# Fitting a minibinder to a bacterial VOC domain

The chemical problem at this site was one of mixed company. On our target, a bacterial VOC domain-containing protein, aromatic and aliphatic side chains lay among glutamates and histidines. Covering the greasy groups meant approaching polar ones, which give up their water reluctantly.

The target sequence: MDIERITEIGIAVEDLEQATRLFVEVLGATAEPVRVVERYQMRYCMCRLGKVDFELMEPLEDQGVIADFLRKRGSGLHHVAFAVKDIEDGALVLERKGVRFVEDVPFDLCLEGVDFAGRRFDADVKITFAHPASLLGVLFEFIEYPPGYQTP

Our starting point, a helical minibinder of 77 residues: SEEFERKEKEIKELKRELLEVNRKLNKVKTDNPETKETIKRLKVYVRDFFKLDYDQIDEETINKLKQLIKEIREVLQ

The predicted pose of the binder on its target:
């Protein structure tokens, strides 16, 4: 697997407004409006810092996957996404080296309409997720874009 | 336990079914704006499942998978 760059970092936080202020006022990030995801009982703020999107995730209540993460591990790094080449062959190599994947094979997804800081993507990508158990407690997401597609 | 193992096996099978219907969803072409928005939302739900629910072995996760698969199949009809 040929890793080209980090595209996204997800962080579970206890106080979204405080975390967003840290990113914007101290680190100089550009923040999108807060969004609520009822399906996962969380809200999040996307903060662009340099060329990397930071997804700051806060639970709405004391239940749900992000609340469980905070209870078990405290605030911290939840996931990292990478733009890659050769995802299918690379995932096989990583699996042979002991990396556990969440799904059996990479799958196709169209990321149409993904927007942060005025950028839009319309690309058919291949995605796979490596389970945190084999990667120091962090979920790794690998995304392969079409040849010649320029990522942000 | 036997109940945990049964749920784990069912979730593994539902994950495979989800990826199968997702493969079909990626091939849908439509000019209907409402259908386009539904397809976009469902694709986000597929990604979010593997990003957020990847480690859950419980009845709620089984139900989420079944419902998502059902919604995708309805678009494919």

All structures and binding effects were computed, and none was measured. A script chose each round's mutations and applied them to the current lead; every mutation named here was in the binder.

## D53Y

D53Y rendered the binder stickier toward the target in the prediction, and became the current lead. In the loop after helix 2, aspartate had touched and hydrogen-bonded to target Tyr40. Tyrosine gave up that bond but lay against both Tyr40 and Val65, while binder Leu52 gained target Met42 and Ile66. The ring probably covered this greasy patch better than a carboxylate could.

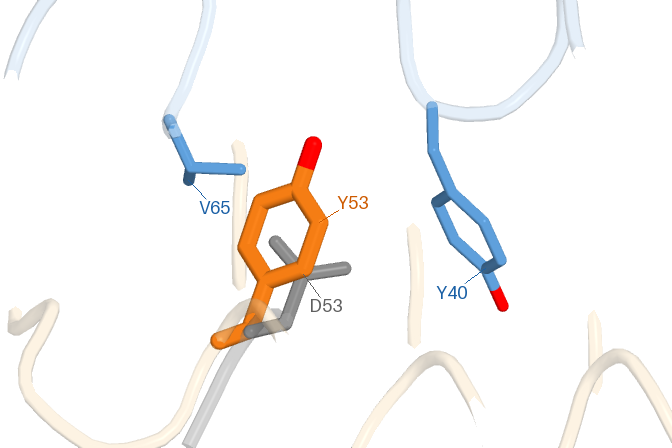
D53Y beside target Tyr40 and Val65, with the old side chain gray, the new one orange and target residues blue. Only one of the repeated predictions is pictured each time, with dashes for its possible hydrogen bonds; the text follows the consensus of the predictions, so the two can differ.

## F49I

When F49I was introduced, predicted binding held steady, so the lead stayed. On helix 2, phenylalanine had only grazed target Tyr40. Isoleucine settled against it, but binder Lys51 and Leu52 lost contact with target Leu139 and Ile66, respectively, perhaps cancelling any benefit.

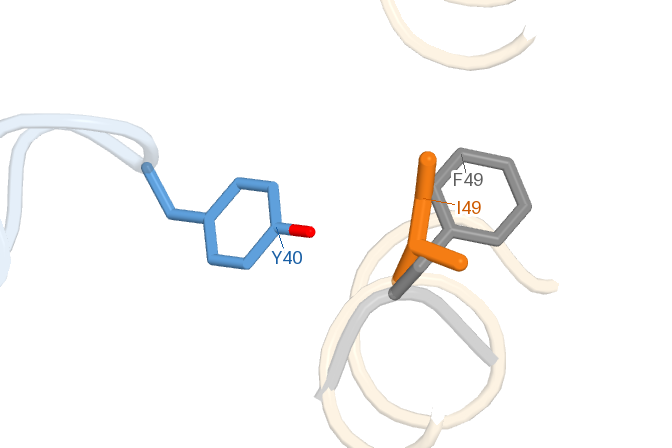
F49I near target Tyr40.

## R16Y

Given R16Y, the binder was expected to bind no differently, and the mutation was left behind. The helix 1 arginine had formed a salt bridge with target Asp104, whereas tyrosine found no lasting partner. That ion pair apparently added little.

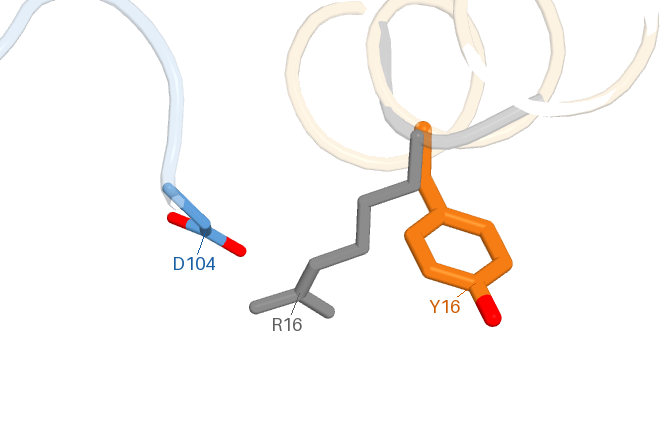
R16Y near target Asp104.

## F50V+L52V

The sequence containing F50V+L52V was predicted to bind far more loosely and was discarded. Both mutations shrank helix 2 side chains. Position 50 kept target Phe107 and Phe129 but lost Glu103; position 52 kept Val65 but lost Tyr40, Met42 and Ile66. Valine was probably too short, though the pairing hid each mutation's share.

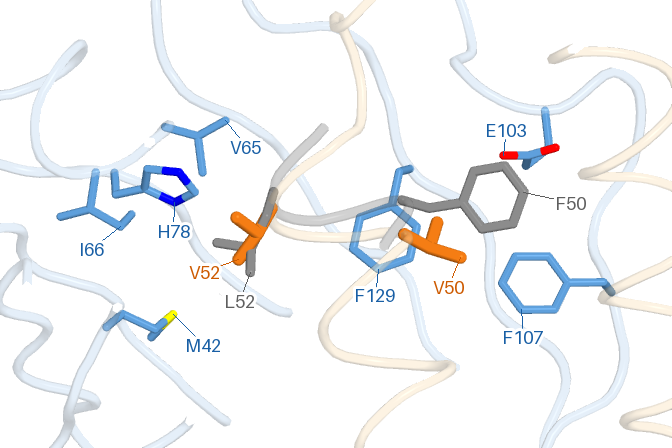
F50V+L52V among target Met42, Val65, Ile66, Glu103, Phe107 and Phe129.

## N22L+K43E

N22L+K43E made the modelled binder much less sticky, and we kept the lead. Asn22, on helix 1, had hydrogen-bonded to the backbone of target Asp108, which a leucine side chain cannot do. Lys43, on helix 2, had rested on target Leu109 and Cys110. Neither replacement held a steady contact, and either could have been responsible.

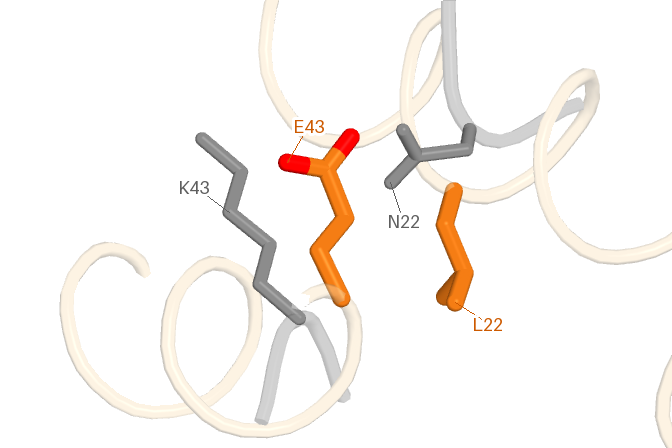
N22L+K43E, with the old binder laid onto the new pose and no target residue near enough to draw.

## F50A+K51H

With F50A+K51H, computed binding declined sharply, and the pair was dropped. Of the phenylalanine's target partners, alanine retained only Phe129. Next door, histidine exchanged the lysine's salt bridges to target Glu8 and Glu55 for a hydrogen bond to Glu141. Lost packing and lost charge were both plausible causes.

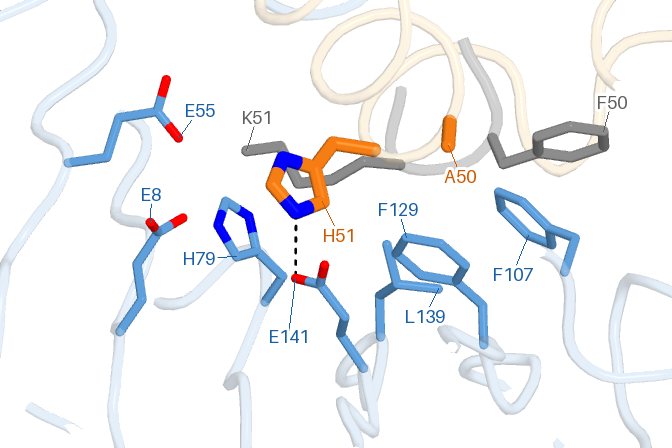
F50A+K51H amid target Glu8, Glu55, Phe107, Phe129 and Glu141.

## L52K

A binder given L52K was expected to bind far worse, so leucine stayed. Lysine reached target Glu55 for a salt bridge and still touched Met42, but abandoned Tyr40, Val65 and Ile66. An ion pair seemed poor payment for leaving that hydrophobic cluster.

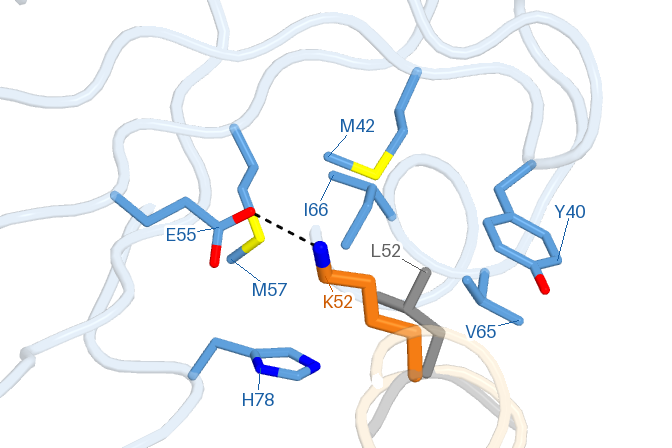
L52K among target Tyr40, Met42, Glu55, Val65 and Ile66.

## K15T+R16M

The sequence carrying K15T+R16M bound more loosely in the model and went no further. On helix 1, Lys15 had brushed target Val102 and Arg16 had paired with Asp104; neither replacement engaged the target. Binder Phe50 also lost target Glu103. Since R16Y had been tolerated, suspicion fell on position 15, but neither mutation was tested alone.

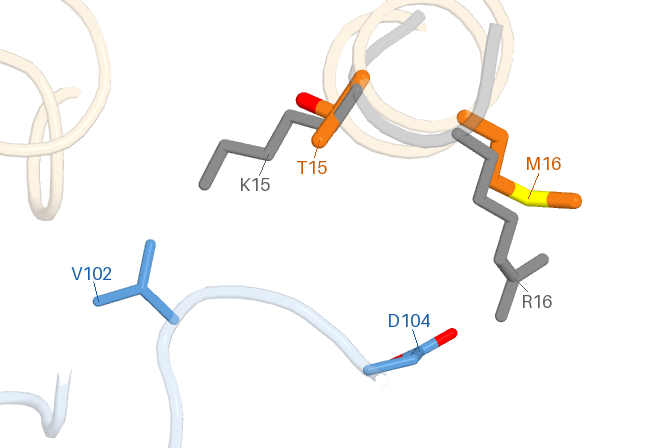
K15T+R16M near target Val102 and Asp104.

## R47K+Y53D

R47K+Y53D left the binder less sticky by prediction, and the lead stood. At position 47 on helix 2, lysine preserved the arginine's salt bridge to target Glu141 and its contacts with Leu109 and Ile127, but lost Leu111 and Phe129. Y53D undid our first round, giving up target Val65. That reversal might have sufficed, leaving the lysine's effect uncertain.

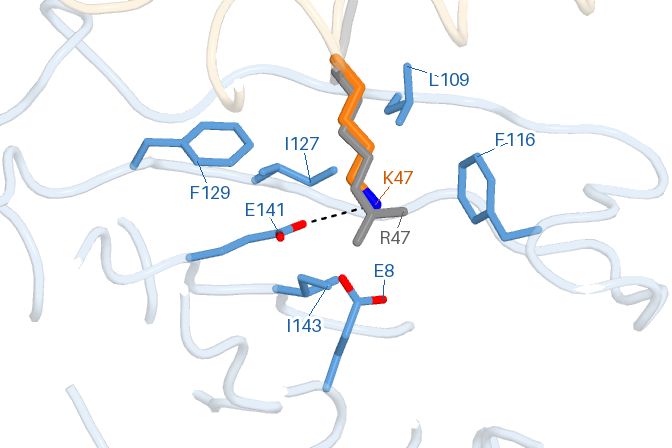
R47K beside target Leu109, Ile127, Phe129 and Glu141.

## K43W

When K43W entered the lead, predicted binding fell steeply, so lysine was retained. Tryptophan touched the same target residues, Leu109 and Cys110, and local contacts therefore explained little. Elsewhere, binder Arg47 lost target Leu109 and the backbone of binder Tyr45 lost its hydrogen bond to target Tyr40. The bulky ring may have shifted the helix.

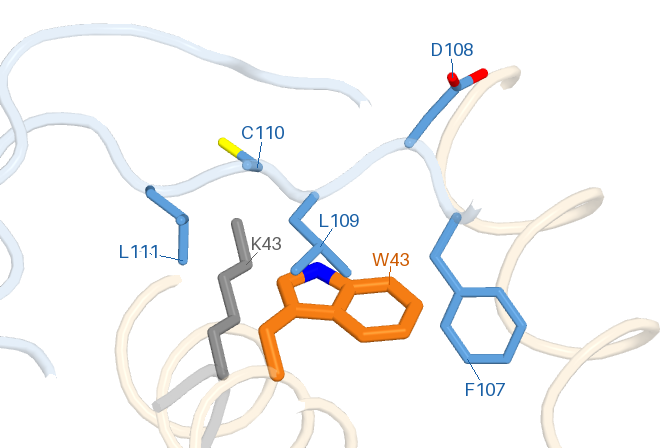
K43W beside target Leu109 and Cys110.

## K51N

Given K51N, the binder was expected to bind about as well, and the lead was unchanged. Asparagine surrendered the salt bridges to target Glu8 and Glu55 and the packing on Phe129 and Leu139, but stayed against His79 and hydrogen-bonded to Glu141. Contacts also shifted along helix 1. Positive charge seemed dispensable here, which pointed toward F50A in the earlier pair.

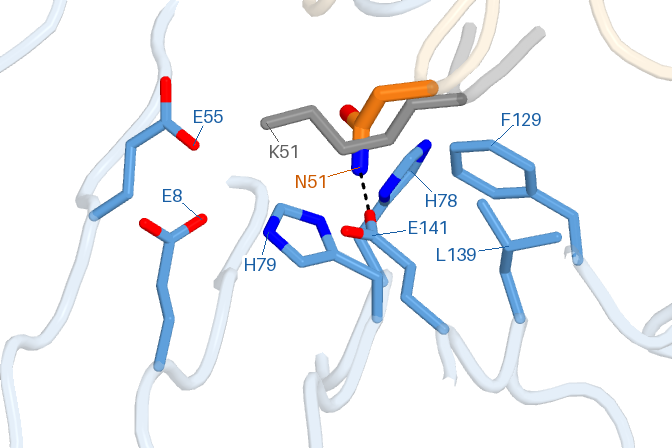
K51N among target Glu8, Glu55, His79 and Glu141.

## N26V

The sequence containing N26V bound with essentially unchanged tightness in the model and was not adopted. On helix 1, valine still leaned on target Asp108 but lacked the asparagine's hydrogen bond to its backbone. That bond was apparently worth little.

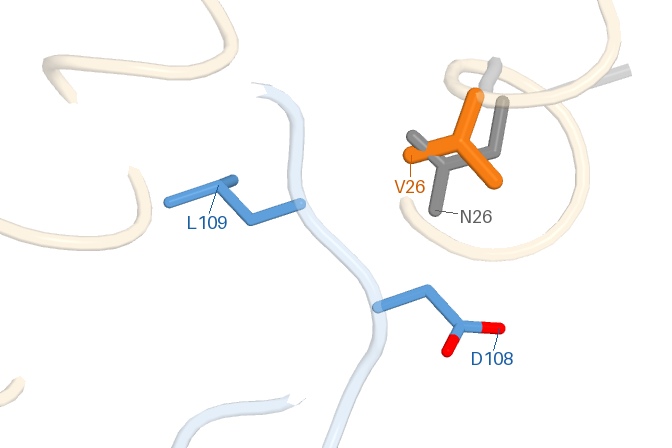
N26V near target Asp108 and Leu109.

## L19V+F50Q

L19V+F50Q reduced the binder's predicted stickiness and was set aside. On helix 1, Leu19 had lain against target Glu103 and Phe107, whereas valine merely skimmed Val105. Glutamine kept the phenylalanine's partners and added a hydrogen bond to Glu103. The shorter side chain at 19, the polar one at 50, or both may have been costly.

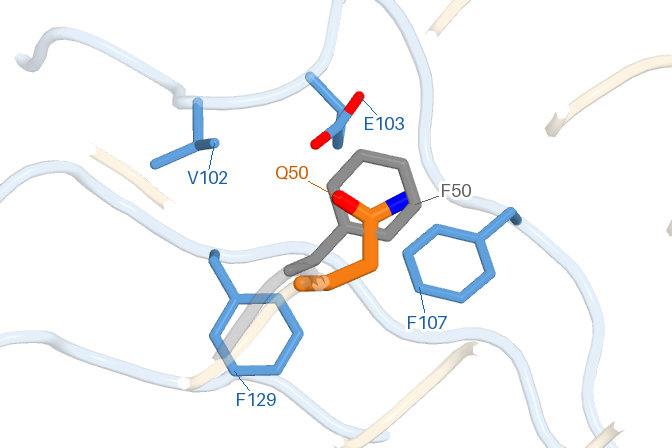
F50Q beside target Glu103, Phe107 and Phe129.

## R16P+Q67A

On introducing R16P+Q67A, computed binding stayed about level, and we carried neither forward. Proline removed the salt bridge to target Asp104, and alanine on helix 3 removed a glancing contact with target Arg39. Both interactions looked peripheral, although proline in a helix remained a folding risk.

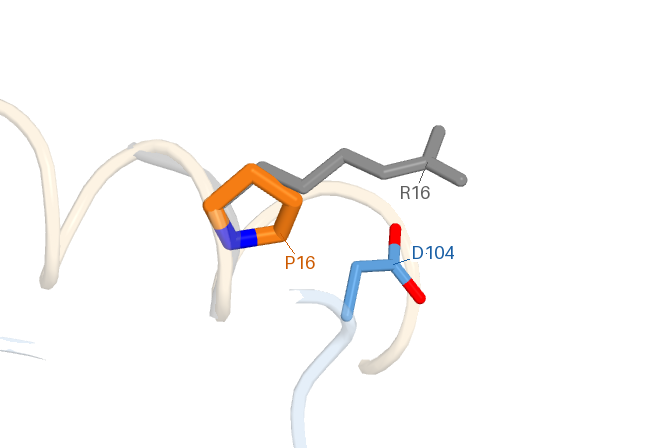
R16P near target Asp104.

## F50S

With F50S, the binder was expected to bind worse, so phenylalanine remained. Serine hydrogen-bonded to target Glu103 and touched Phe129, but no longer reached Phe107. Position 50 had now been changed alone, and the result suggested that a large nonpolar ring suited these aromatic neighbours better than a hydrogen bond did.

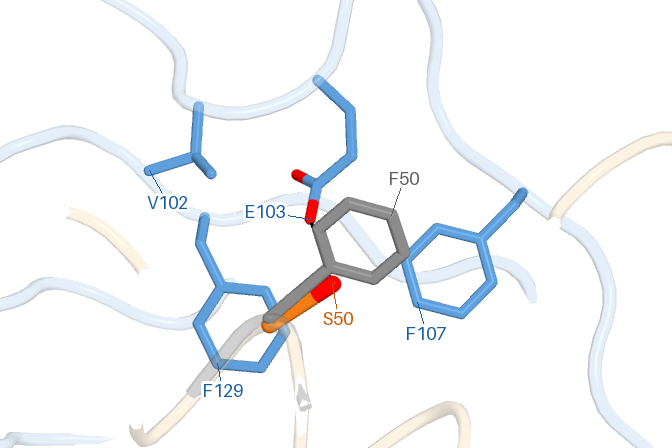
F50S among target Glu103, Phe107 and Phe129.

## R47Y+D48L

The sequence containing R47Y+D48L was predicted to bind more tightly and became the current lead. Tyrosine replaced the arginine's salt bridge to target Glu141 with a hydrogen bond, kept Leu109, Ile127 and Phe129, and gained Phe107 while losing Leu111. Leucine, also on helix 2, added target Val37 to the aspartate's contact with Tyr40. Binder Lys51 also picked up a salt bridge to target Glu141. Better nonpolar coverage was a likely explanation, but neither mutation could claim it alone.

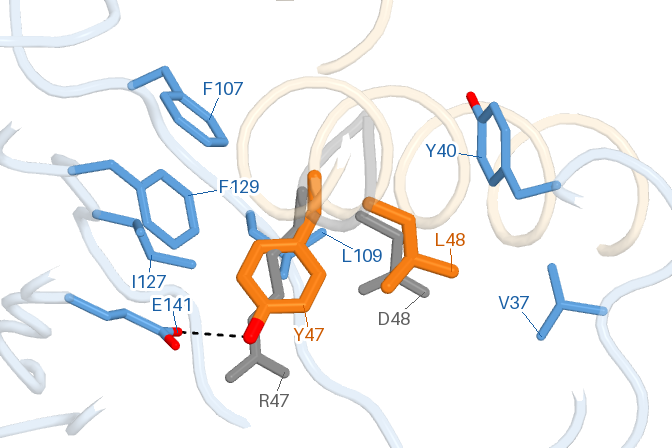
R47Y+D48L among target Val37, Tyr40, Phe107, Leu109, Ile127, Phe129 and Glu141.

## What this target wanted

The best design carried R47Y+D48L+D53Y. It was predicted to bind far better than the start, with a confidently modelled interface.

Its sequence: SEEFERKEKEIKELKRELLEVNRKLNKVKTDNPETKETIKRLKVYVYLFFKLYYDQIDEETINKLKQLIKEIREVLQ

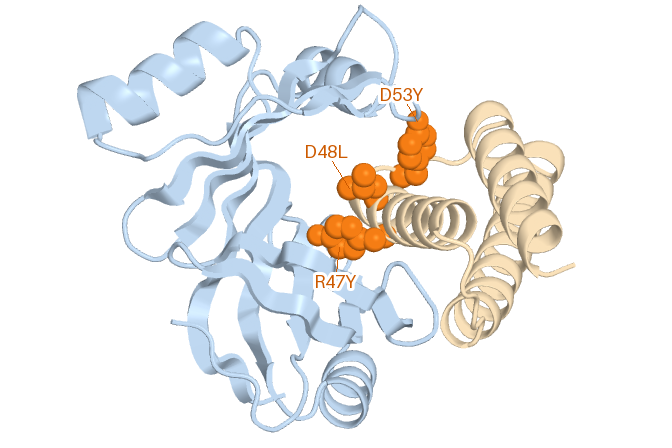
The final complex, with the target pale blue, the binder pale orange and side chains that differ from the start as orange spheres.

The predictions favored an interface carried by helix 2 and the following loop. Binder Phe50 supplied a ring against target Phe107 and Phe129, Leu52 a substantial aliphatic side chain among Tyr40, Met42, Val65 and Ile66, and Tyr53 another ring over Tyr40 and Val65. Binder Tyr47 and Leu48 were favored as a pair, extending nonpolar coverage while keeping a polar partner for target Glu141.

Binder position 51 accepted lysine or asparagine, and the polar contacts at 16 and 26 appeared optional. Binder Lys15, Leu19 and Asn22 seemed prudent to keep, though each was changed only in a pair. The predictions argued against tryptophan at 43, charge at 52, a return to aspartate at 53, and small or polar replacements at 50, even when these offered a new hydrogen bond.